# A nanobody against a Sporomusa outer membrane beta-barrel protein

The target is an outer membrane beta-barrel domain protein from Sporomusa, or possibly one domain of it.

Target sequence: MKKVILTTMLASLTLAGTAFASVPGIDTAAGQGEIGYSHYNLKSSVDVLGDMGKLKNNNFQAAYGLSDKLAITGDYLNSESQTFYSPAYGYFNDMNLNSTEIGLQYKLNKNVAVSVGNVKSELKASNDSVSTSEIFAGVAYKGAIADKVDSYASYIRSENVQDWKAGLTYGLASNITLDAGYRSFENDDLGIKAKGMGFGANYKF

Its binding site spans strands and loops, combining aromatic and aliphatic side chains with many acidic ones. The binder is a 115-residue nanobody with three binding loops, CDR1 to CDR3, numbered sequentially rather than by an antibody scheme.

Starting nanobody: EVQLVESGGGLVQTGDSLRLSCAASGSKRIIILWAWFRQAPGKQRELVARVNLAGSTYYADFAKVRFTISRDTAKQTVYLQMSSLRPEDTAVYYCAVVYRRETYWGQGTQVTVSS

In silico complex, binder last:
Amino acid sequence: MKKVILTTMLASLTLAGTAFASVPGIDTAAGQGEIGYSHYNLKSSVDVLGDMGKLKNNNFQAAYGLSDKLAITGDYLNSESQTFYSPAYGYFNDMNLNSTEIGLQYKLNKNVAVSVGNVKSELKASNDSVSTSEIFAGVAYKGAIADKVDSYASYIRSENVQDWKAGLTYGLASNITLDAGYRSFENDDLGIKAKGMGFGANYKF
Amino acid sequence: EVQLVESGGGLVQTGDSLRLSCAASGSKRIIILWAWFRQAPGKQRELVARVNLAGSTYYADFAKVRFTISRDTAKQTVYLQMSSLRPEDTAVYYCAVVYRRETYWGQGTQVTVSS
Repeated sequence: MKKVILTTMLASLTLAGTAFASVPGIDTAAGQGEIGYSHYNLKSSVDVLGDMGKLKNNNFQAAYGLSDKLAITGDYLNSESQTFYSPAYGYFNDMNLNSTEIGLQYKLNKNVAVSVGNVKSELKASNDSVSTSEIFAGVAYKGAIADKVDSYASYIRSENVQDWKAGLTYGLASNITLDAGYRSFENDDLGIKAKGMGFGANYKF
Repeated sequence: EVQLVESGGGLVQTGDSLRLSCAASGSKRIIILWAWFRQAPGKQRELVARVNLAGSTYYADFAKVRFTISRDTAKQTVYLQMSSLRPEDTAVYYCAVVYRRETYWGQGTQVTVSS
């Protein structure tokens, strides 16, 4: 099973298709997969604790088409660990923030999809962690603005999480796109805000 | 809304120990940080100690050796164990929590250390 999945992913690198956006799933056909990586520099804060400055984040995205209109999607956002000084509360060692979004996405048309899923936010320090898990609803948009250039936007919302992004993609090859955009993640339970620019690439297979 | 109830203050002699307690109610979500502050007469409020949601602690220099912060998340309660008390520890001690983007404060409990 693992060998078959890996072989299918490798074989899909030669798939002749249109470029796709940083919003996995909206262009994903039945049986087609997408993966993406983005690097974000996010201006991060925890409200009353203070401004943490810009943190490097690794973002991993995936989608798999279940039918012509339905896809499973995933998004994992993970910050670098940082020692942080709060003027009010002193030092915080090895803080790490991450978020995992897993959803079921339904295409309304070729430009717009809606989704439902679960968002998990986690704050880690050393050997301990605290996490929240909430049901979200979301909407995503993708549209062509020029040859090989698409614009995109997406928004998910749960009780305490708001996560939106917007940007542009460039079709480098039939199955490879480059991505540059802005992302804003907030978790009201944890008091987290993280916002900034990123760039990345996506592969369709 | 979070409400904080502090207890355990009082008049003690130099060298005694005290344990302060602070219980939170109305917090149905995560408290991301618990802290103790103090304010001596004529001085500004200063941090004594705090513990974050992951259990990591931080102490002001004057508290590092003599004071211990701990919490019981099941009871939504934070403690400050104070040992080897000195007259300069005389202050009103305040519990604080960070919850849903705001800081909530207790009413304060007086600690008086006589010689």

All structures and binding effects here are computed, not measured. Each variant is built on the baseline, the best design so far, and compared with it. Substituted residues always belong to the nanobody, and the partners they touch belong to the target.

## The acidic patches and the surface around target Tyr89

We begin with asparagine in place of Arg29, methionine in place of Arg50 and asparagine in place of Gly55. Arg29 forms salt bridges with the target's Glu134, Glu159 and Asp189. Arg50 hydrogen-bonds to the backbone of Tyr89 and Tyr91 and rests against Tyr89 and Phe92, while Gly55 grazes Asp128. Following these substitutions, predicted binding is far worse. No reliable pose emerges, so contacts cannot show which change matters.

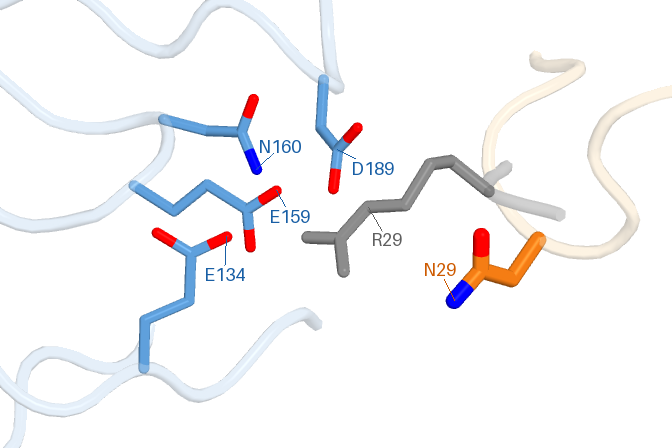
Asparagine in place of Arg29, overlaid on the baseline pose near Glu134, Glu159 and Asp189, with the old side chain gray, the new one orange and target residues blue. Each close-up shows one of several predicted models, with close polar atoms joined by dashes; the text goes by what most predictions agree on, which may be fewer bonds.

Next come histidine in place of Arg50, glycine in place of Ala54, which touches Asp128, and isoleucine in place of Arg101. In CDR3, Arg101 pairs with the target's Asp47, Glu186 and Asp188. The calculations predict much weaker binding. The pose shifts and the new residues make only glancing contact, probably because neither arginine's polar bonds are replaced.

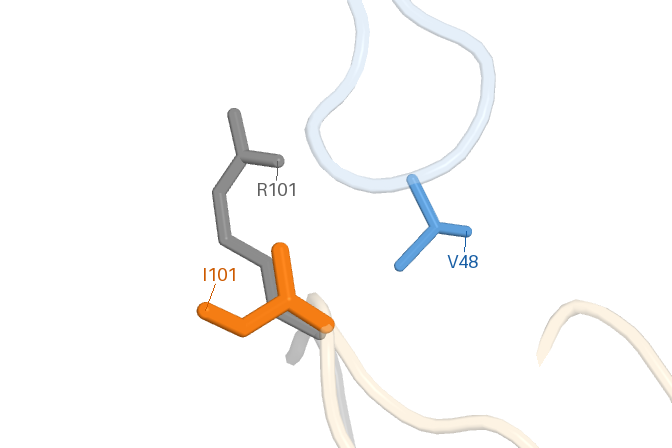
Isoleucine in place of Arg101 near target Val48, with the old binder overlaid on the new pose.

Now take serine in place of Gly55, isoleucine in place of Val98 and glutamate in place of Thr103. Val98 lies against the target's Val48 and Tyr89, which Thr103 only brushes. Introducing these increases predicted affinity. Ser55 bonds to Asp128 through its backbone, the larger Ile98 also reaches Leu49, and Glu103 touches Val48 and hydrogen-bonds to Tyr89. Any could contribute, and all three enter the baseline.

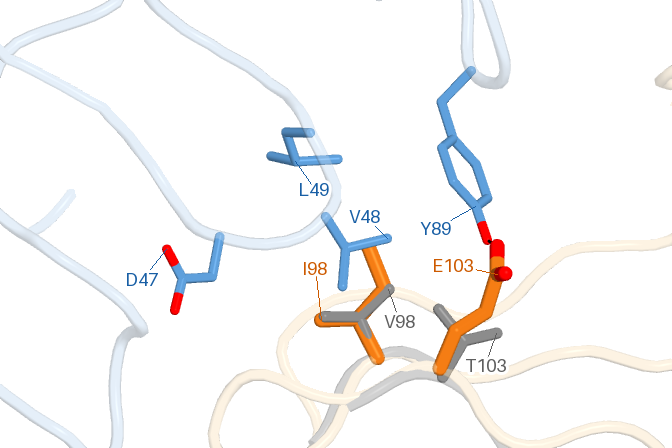
Isoleucine in place of Val98 and glutamate in place of Thr103, beside target Val48, Leu49 and Tyr89.

## CDR2 and the stretch around target Asp128

This variant has histidine in place of Asn52, methionine in place of Leu53 and glycine in place of Ala54. Asn52 touches the target's Phe92, Leu53 lies along the stretch from Leu123 to Val130, and Ala54's backbone bonds to Asp128. After these changes, the nanobody is expected to bind about as before. The replacements keep most of those contacts, and a backbone bond needs no side chain.

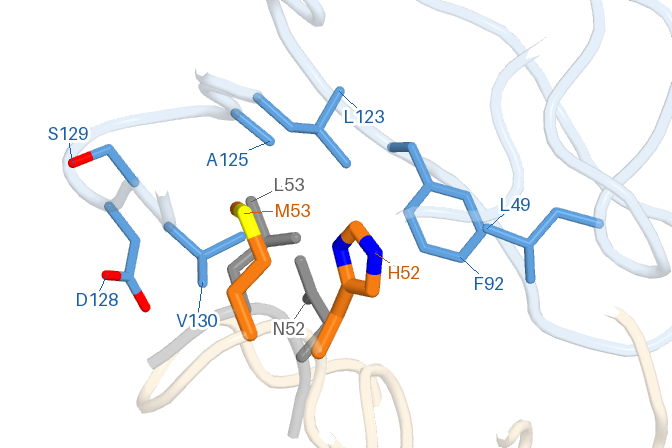
Histidine in place of Asn52 and methionine in place of Leu53, near target Phe92, Leu123 and Val130.

Consider phenylalanine alone in place of Asn52, the neighbor of target Phe92. Following this substitution, the target is predicted to be bound better. The ring keeps Phe92 and adds Leu49, Met95, Leu123 and Ala125, apparently filling a hydrophobic hollow that asparagine and histidine leave open. Phe52 joins the baseline.

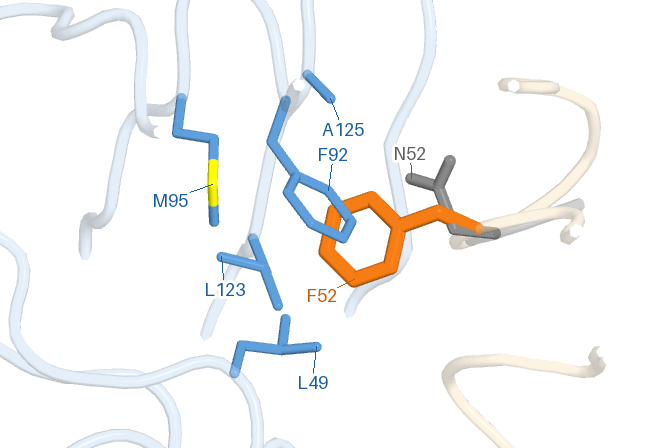
Phenylalanine in place of Asn52, among target Leu49, Phe92, Met95, Leu123 and Ala125.

Next are serine in place of Arg29, aspartate in place of Leu53 and threonine in place of Ser55, altering contacts with the acidic patch, the Leu123 stretch and Asp128 respectively. Computed binding is essentially unchanged. Ser29 hydrogen-bonds to Asp189, Asp53 sits near the like-charged Asp128, and Thr55 adds a hydrogen bond to that residue. Arg29's salt bridges seem dispensable, although gains and losses may cancel.

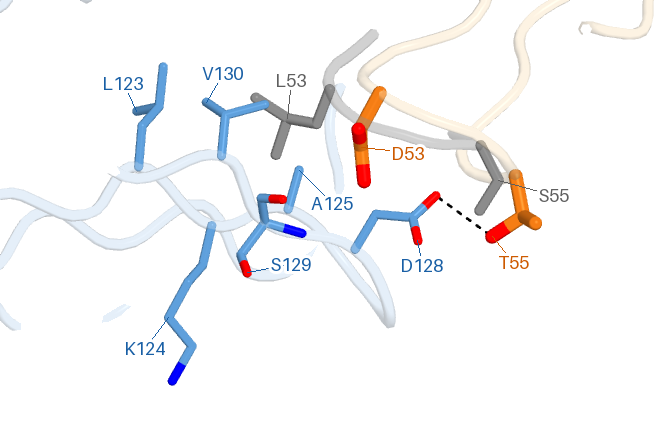
Aspartate in place of Leu53 and threonine in place of Ser55, beside target Asp128, Ser129 and Val130.

Another variant puts asparagine in place of Ser56, whose backbone and side chain both bond to the target's Asp128. Introducing it leaves predicted affinity about the same. Asn56 keeps the backbone bond and trades the other for packing, seemingly an even exchange.

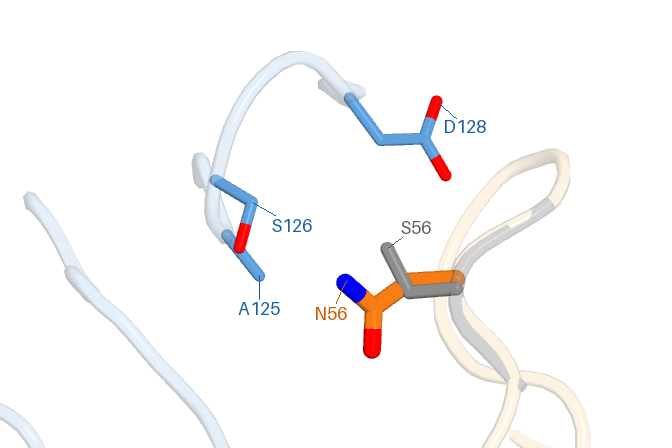
Asparagine in place of Ser56, near target Ala125, Ser126 and Asp128.

## The three loops and the region around target Asp188

Now try threonine in place of Phe52, which occupies the hydrophobic hollow, and valine in place of Arg101, which pairs with the target's Asp47 and Asp188 and bonds to the backbone of Asn187, Gly191 and Ile192. The nanobody is then expected to bind far more loosely. Thr52 touches only Phe92 and Val101 only Asp47. Both are probably too short, and valine offers no charge.

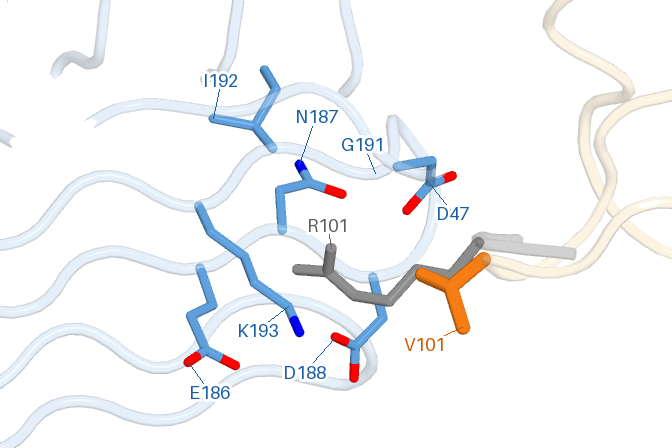
Valine in place of Arg101, near target Asp47, Glu186, Asp188 and Ile192.

Here we have glutamine in place of Arg29, aspartate in place of Leu33 and asparagine in place of Arg50. Arg29 faces its acidic patch, while the other two rest on the target's Tyr89 and Phe92. Following these substitutions, predicted binding is much worse. In a shifted pose, Gln29 bonds to Asp47 and Asp188, Asp33 bonds to Tyr89, and Asn50 merely leans on Tyr89. Losing Arg50's backbone bonds is a plausible cause, as is putting a charge on an aromatic surface.

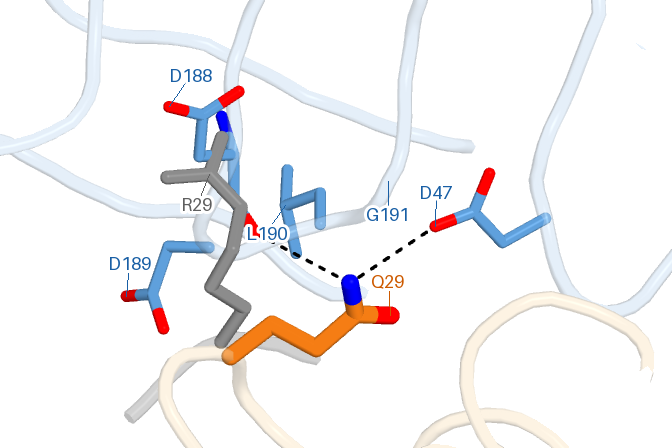
Glutamine in place of Arg29 near target Asp47, Asp188 and Asp189, with the old binder overlaid on the new pose.

Next come tyrosine in place of the salt-bridging Arg29 and glycine in place of both Ala54 and Ser55, whose backbones bond to target Asp128. The calculations predict little change in binding. The glycines lose those bonds, but Tyr29 hydrogen-bonds to Glu159 and touches Asn160 and Asp189. The nanobody's Lys28 also pairs with Glu159, perhaps compensating.

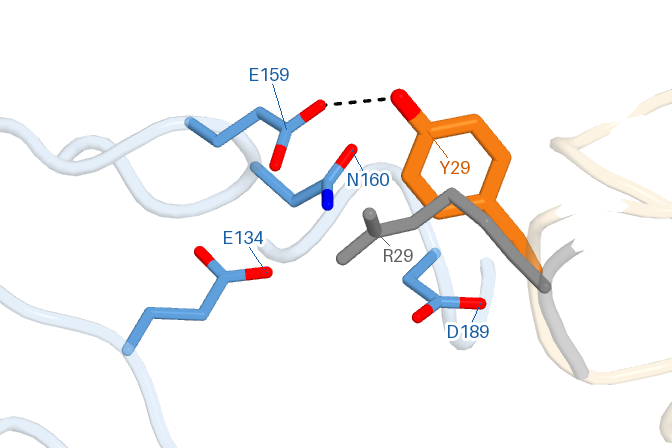
Tyrosine in place of Arg29, beside target Glu159, Asn160 and Asp189.

Take methionine in place of Phe52, tyrosine in place of Arg100 and methionine in place of Arg101. Phe52 fills the hollow, Arg100 bonds to the target's Asn160 and Asp189, and Arg101 engages Asp47 and Asp188. Introducing these sharply decreases predicted affinity. Met52 retains much hydrophobic contact, but Tyr100 hardly engages and Met101 cannot form salt bridges. Neutralizing this part of CDR3 probably suits the acidic surface poorly.

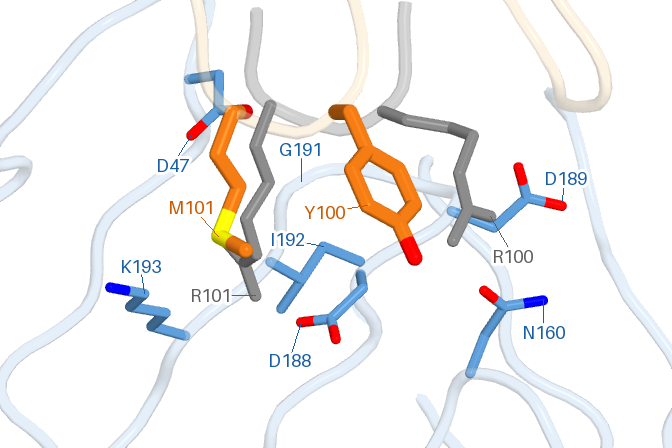
Tyrosine in place of Arg100 and methionine in place of Arg101, near target Asp47, Asn160, Asp188 and Asp189.

## CDR1 and its neighbors across the interface

This variant carries leucine in place of Ile30, leucine in place of Ala35 and phenylalanine in place of Leu53. The old residues touch the target's Val130, Tyr89 and Leu123 stretch, respectively. Afterward, the nanobody is expected to bind much more loosely. Leu30 has no stable partner, while Leu35 and Phe53 keep their predecessors' contacts. Added bulk may disturb the fit, since the nanobody's Ile32 also loses Leu190.

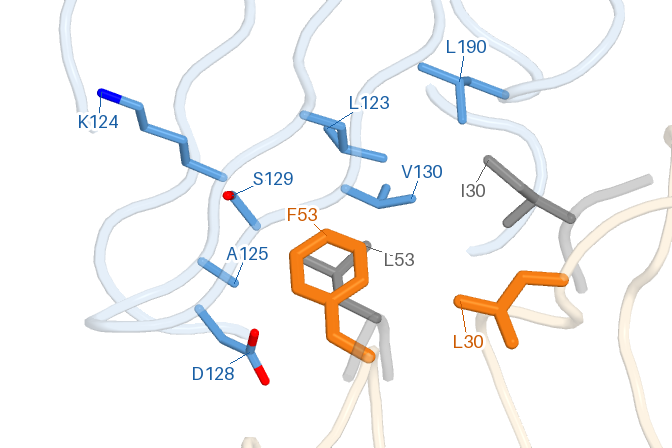
Leucine in place of Ile30 and phenylalanine in place of Leu53, near target Leu123, Val130 and Leu190.

Now isolate leucine in place of Ile30, the neighbor of target Val130. Following this substitution, predicted binding is worse, though less so than with all three. Leu30 still touches Val130 here, so the contacts do not explain the loss. Isoleucine's branching next to the backbone may matter.

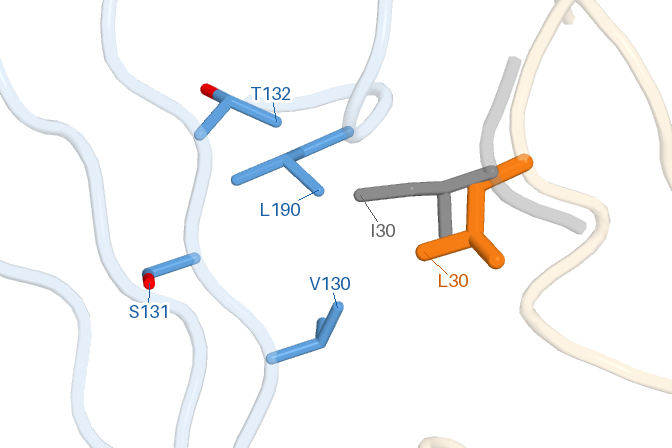
Leucine in place of Ile30, near target Val130, Thr132 and Leu190.

Next is lysine in place of both Arg50, which bonds to the target's Tyr89 and Tyr91 backbone, and Tyr58, which covers Gly90 and Tyr91. The calculations predict a large drop in binding. Lys50 keeps the backbone bonds but loses Phe92, and Lys58 finds no lasting partner. Flat groups, such as arginine's guanidinium and tyrosine's ring, may suit this aromatic surface better.

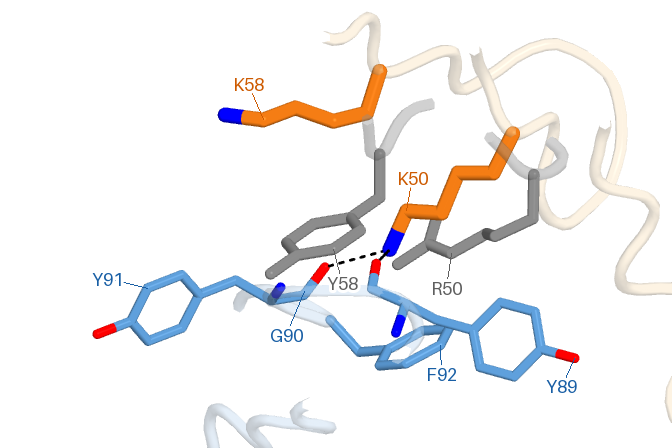
Lysine in place of Arg50 and Tyr58, beside target Tyr89, Gly90, Tyr91 and Phe92.

Consider aspartate in place of Arg29, aspartate in place of Ser56 and lysine in place of Arg100. Both arginines pair with the target's Asp189, and Ser56 bonds to Asp128. Introducing these leaves predicted affinity roughly unchanged. Asp29 sits near the like-charged Asp189, Lys100 keeps only the bond to Asn160, and Asp56 bonds to Ser126 and Asp128. Tolerance of a charge reversal suggests that Arg29's salt bridges contribute little overall.

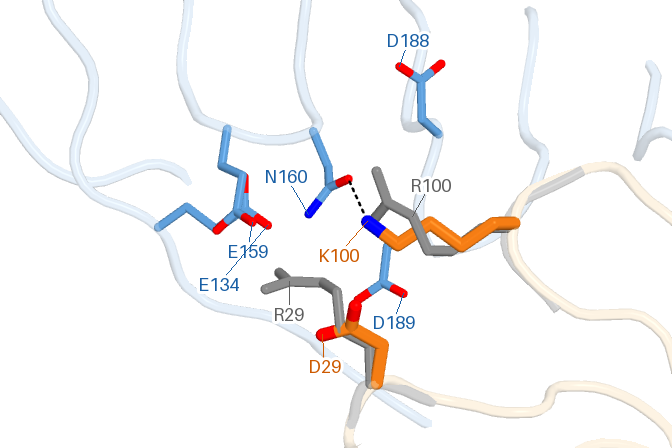
Aspartate in place of Arg29 and lysine in place of Arg100, near target Glu159, Asn160 and Asp189.

Then come valine in place of Ile30, beside target Val130, and alanine in place of Leu33, beside Tyr89 and Phe92. The nanobody is expected to bind about as before. Val30 touches Val130 and Leu190, while Ala33 makes no consistent contact. Valine branches where isoleucine does, supporting a shape preference at position 30, and Leu33's packing appears expendable.

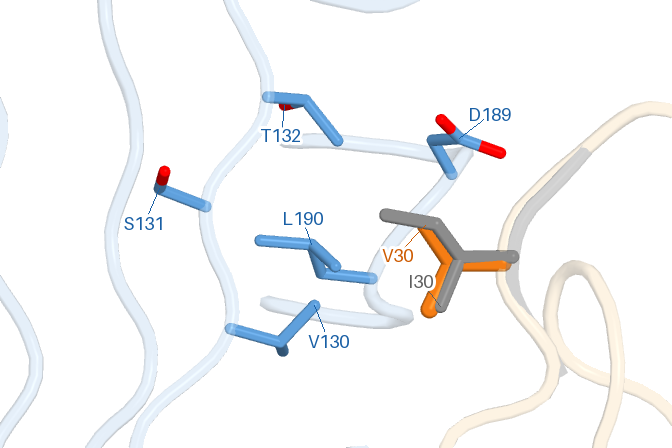
Valine in place of Ile30, near target Val130 and Leu190.

## The tip of CDR2

This variant has proline in place of Leu53, which lines the target's Leu123 stretch, and threonine in place of Ser56, which bonds to Asp128. Following these changes, predicted binding matches the baseline's. Pro53 gives up Leu123 and Lys124, and Thr56 preserves serine's bonds. Position 53 apparently needs little reach.

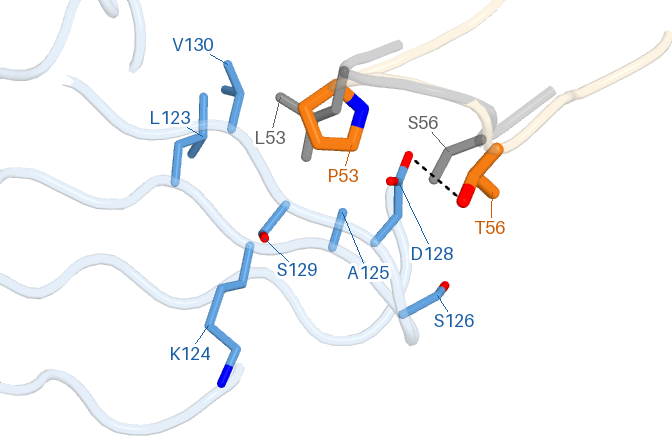
Proline in place of Leu53 and threonine in place of Ser56, beside target Ala125, Asp128 and Val130.

At the same positions, take alanine in place of Leu53 and asparagine in place of Ser56, again altering contacts with the Leu123 stretch and Asp128. The calculations predict stronger binding. Ala53 touches just Asp128 and Ser129, while Asn56 bonds to Asp128 and the backbone of Ala125. Phe52 trades Leu49 and Met95 for Val130, and Ser55 gains a hydrogen bond to Asp128. Since Asn56 alone makes little difference, the gain probably comes from alanine or the pairing, perhaps by letting the loop settle closer. Both substitutions are kept.

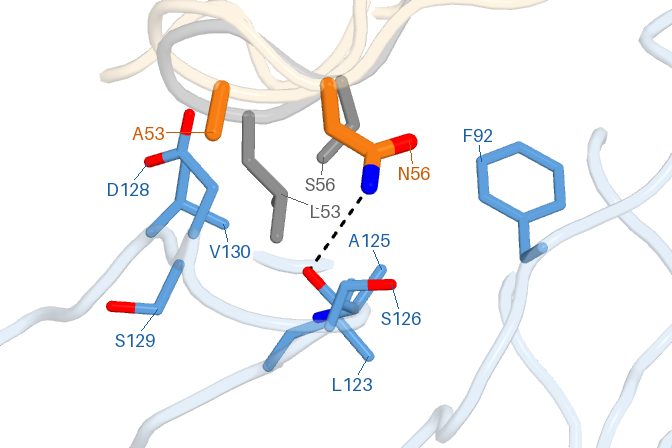
Alanine in place of Leu53 and asparagine in place of Ser56, near target Ala125, Asp128 and Ser129.

## The whole interface

That variant is the best overall, carrying Phe52, Ala53, Ser55, Asn56, Ile98 and Glu103. It is predicted to bind far better than the starting nanobody, with a confidently modelled interface.

Final nanobody: EVQLVESGGGLVQTGDSLRLSCAASGSKRIIILWAWFRQAPGKQRELVARVFAASNTYYADFAKVRFTISRDTAKQTVYLQMSSLRPEDTAVYYCAVIYRREEYWGQGTQVTVSS

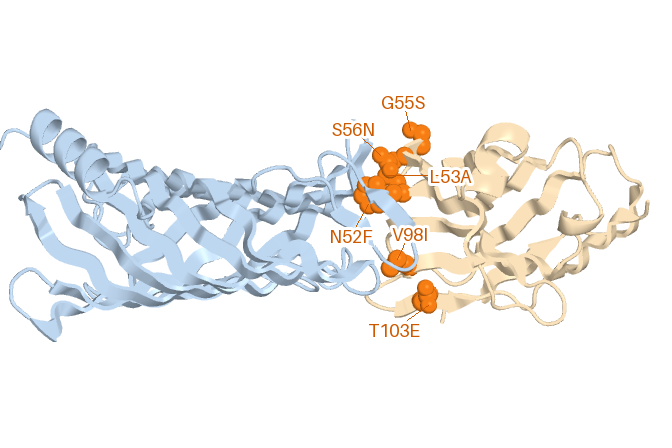
The final complex, with the target pale blue, the nanobody pale orange and side chains that differ from the start as orange spheres.

The predictions favor keeping the nanobody's Arg50 and Tyr58 against the target's Tyr89 to Phe92, and Arg101 among Asp47, Glu186 and Asp188. Every variant replacing one of these fares far worse, although none tests that change alone. The clearest single gain is phenylalanine at position 52, against the target's Phe92, Leu123 and Ala125.

Around these, the predictions favor isoleucine or valine at position 30, and a small residue at 53 with hydrogen-bonding neighbors facing target Asp128. Ile98 and Glu103 appear to suit the target's Val48 and Tyr89, while position 29 accepts varied chemistry. They argue against leucine at 30, added bulk at 35 and 53 together, and giving up the arginines at 50 and 101.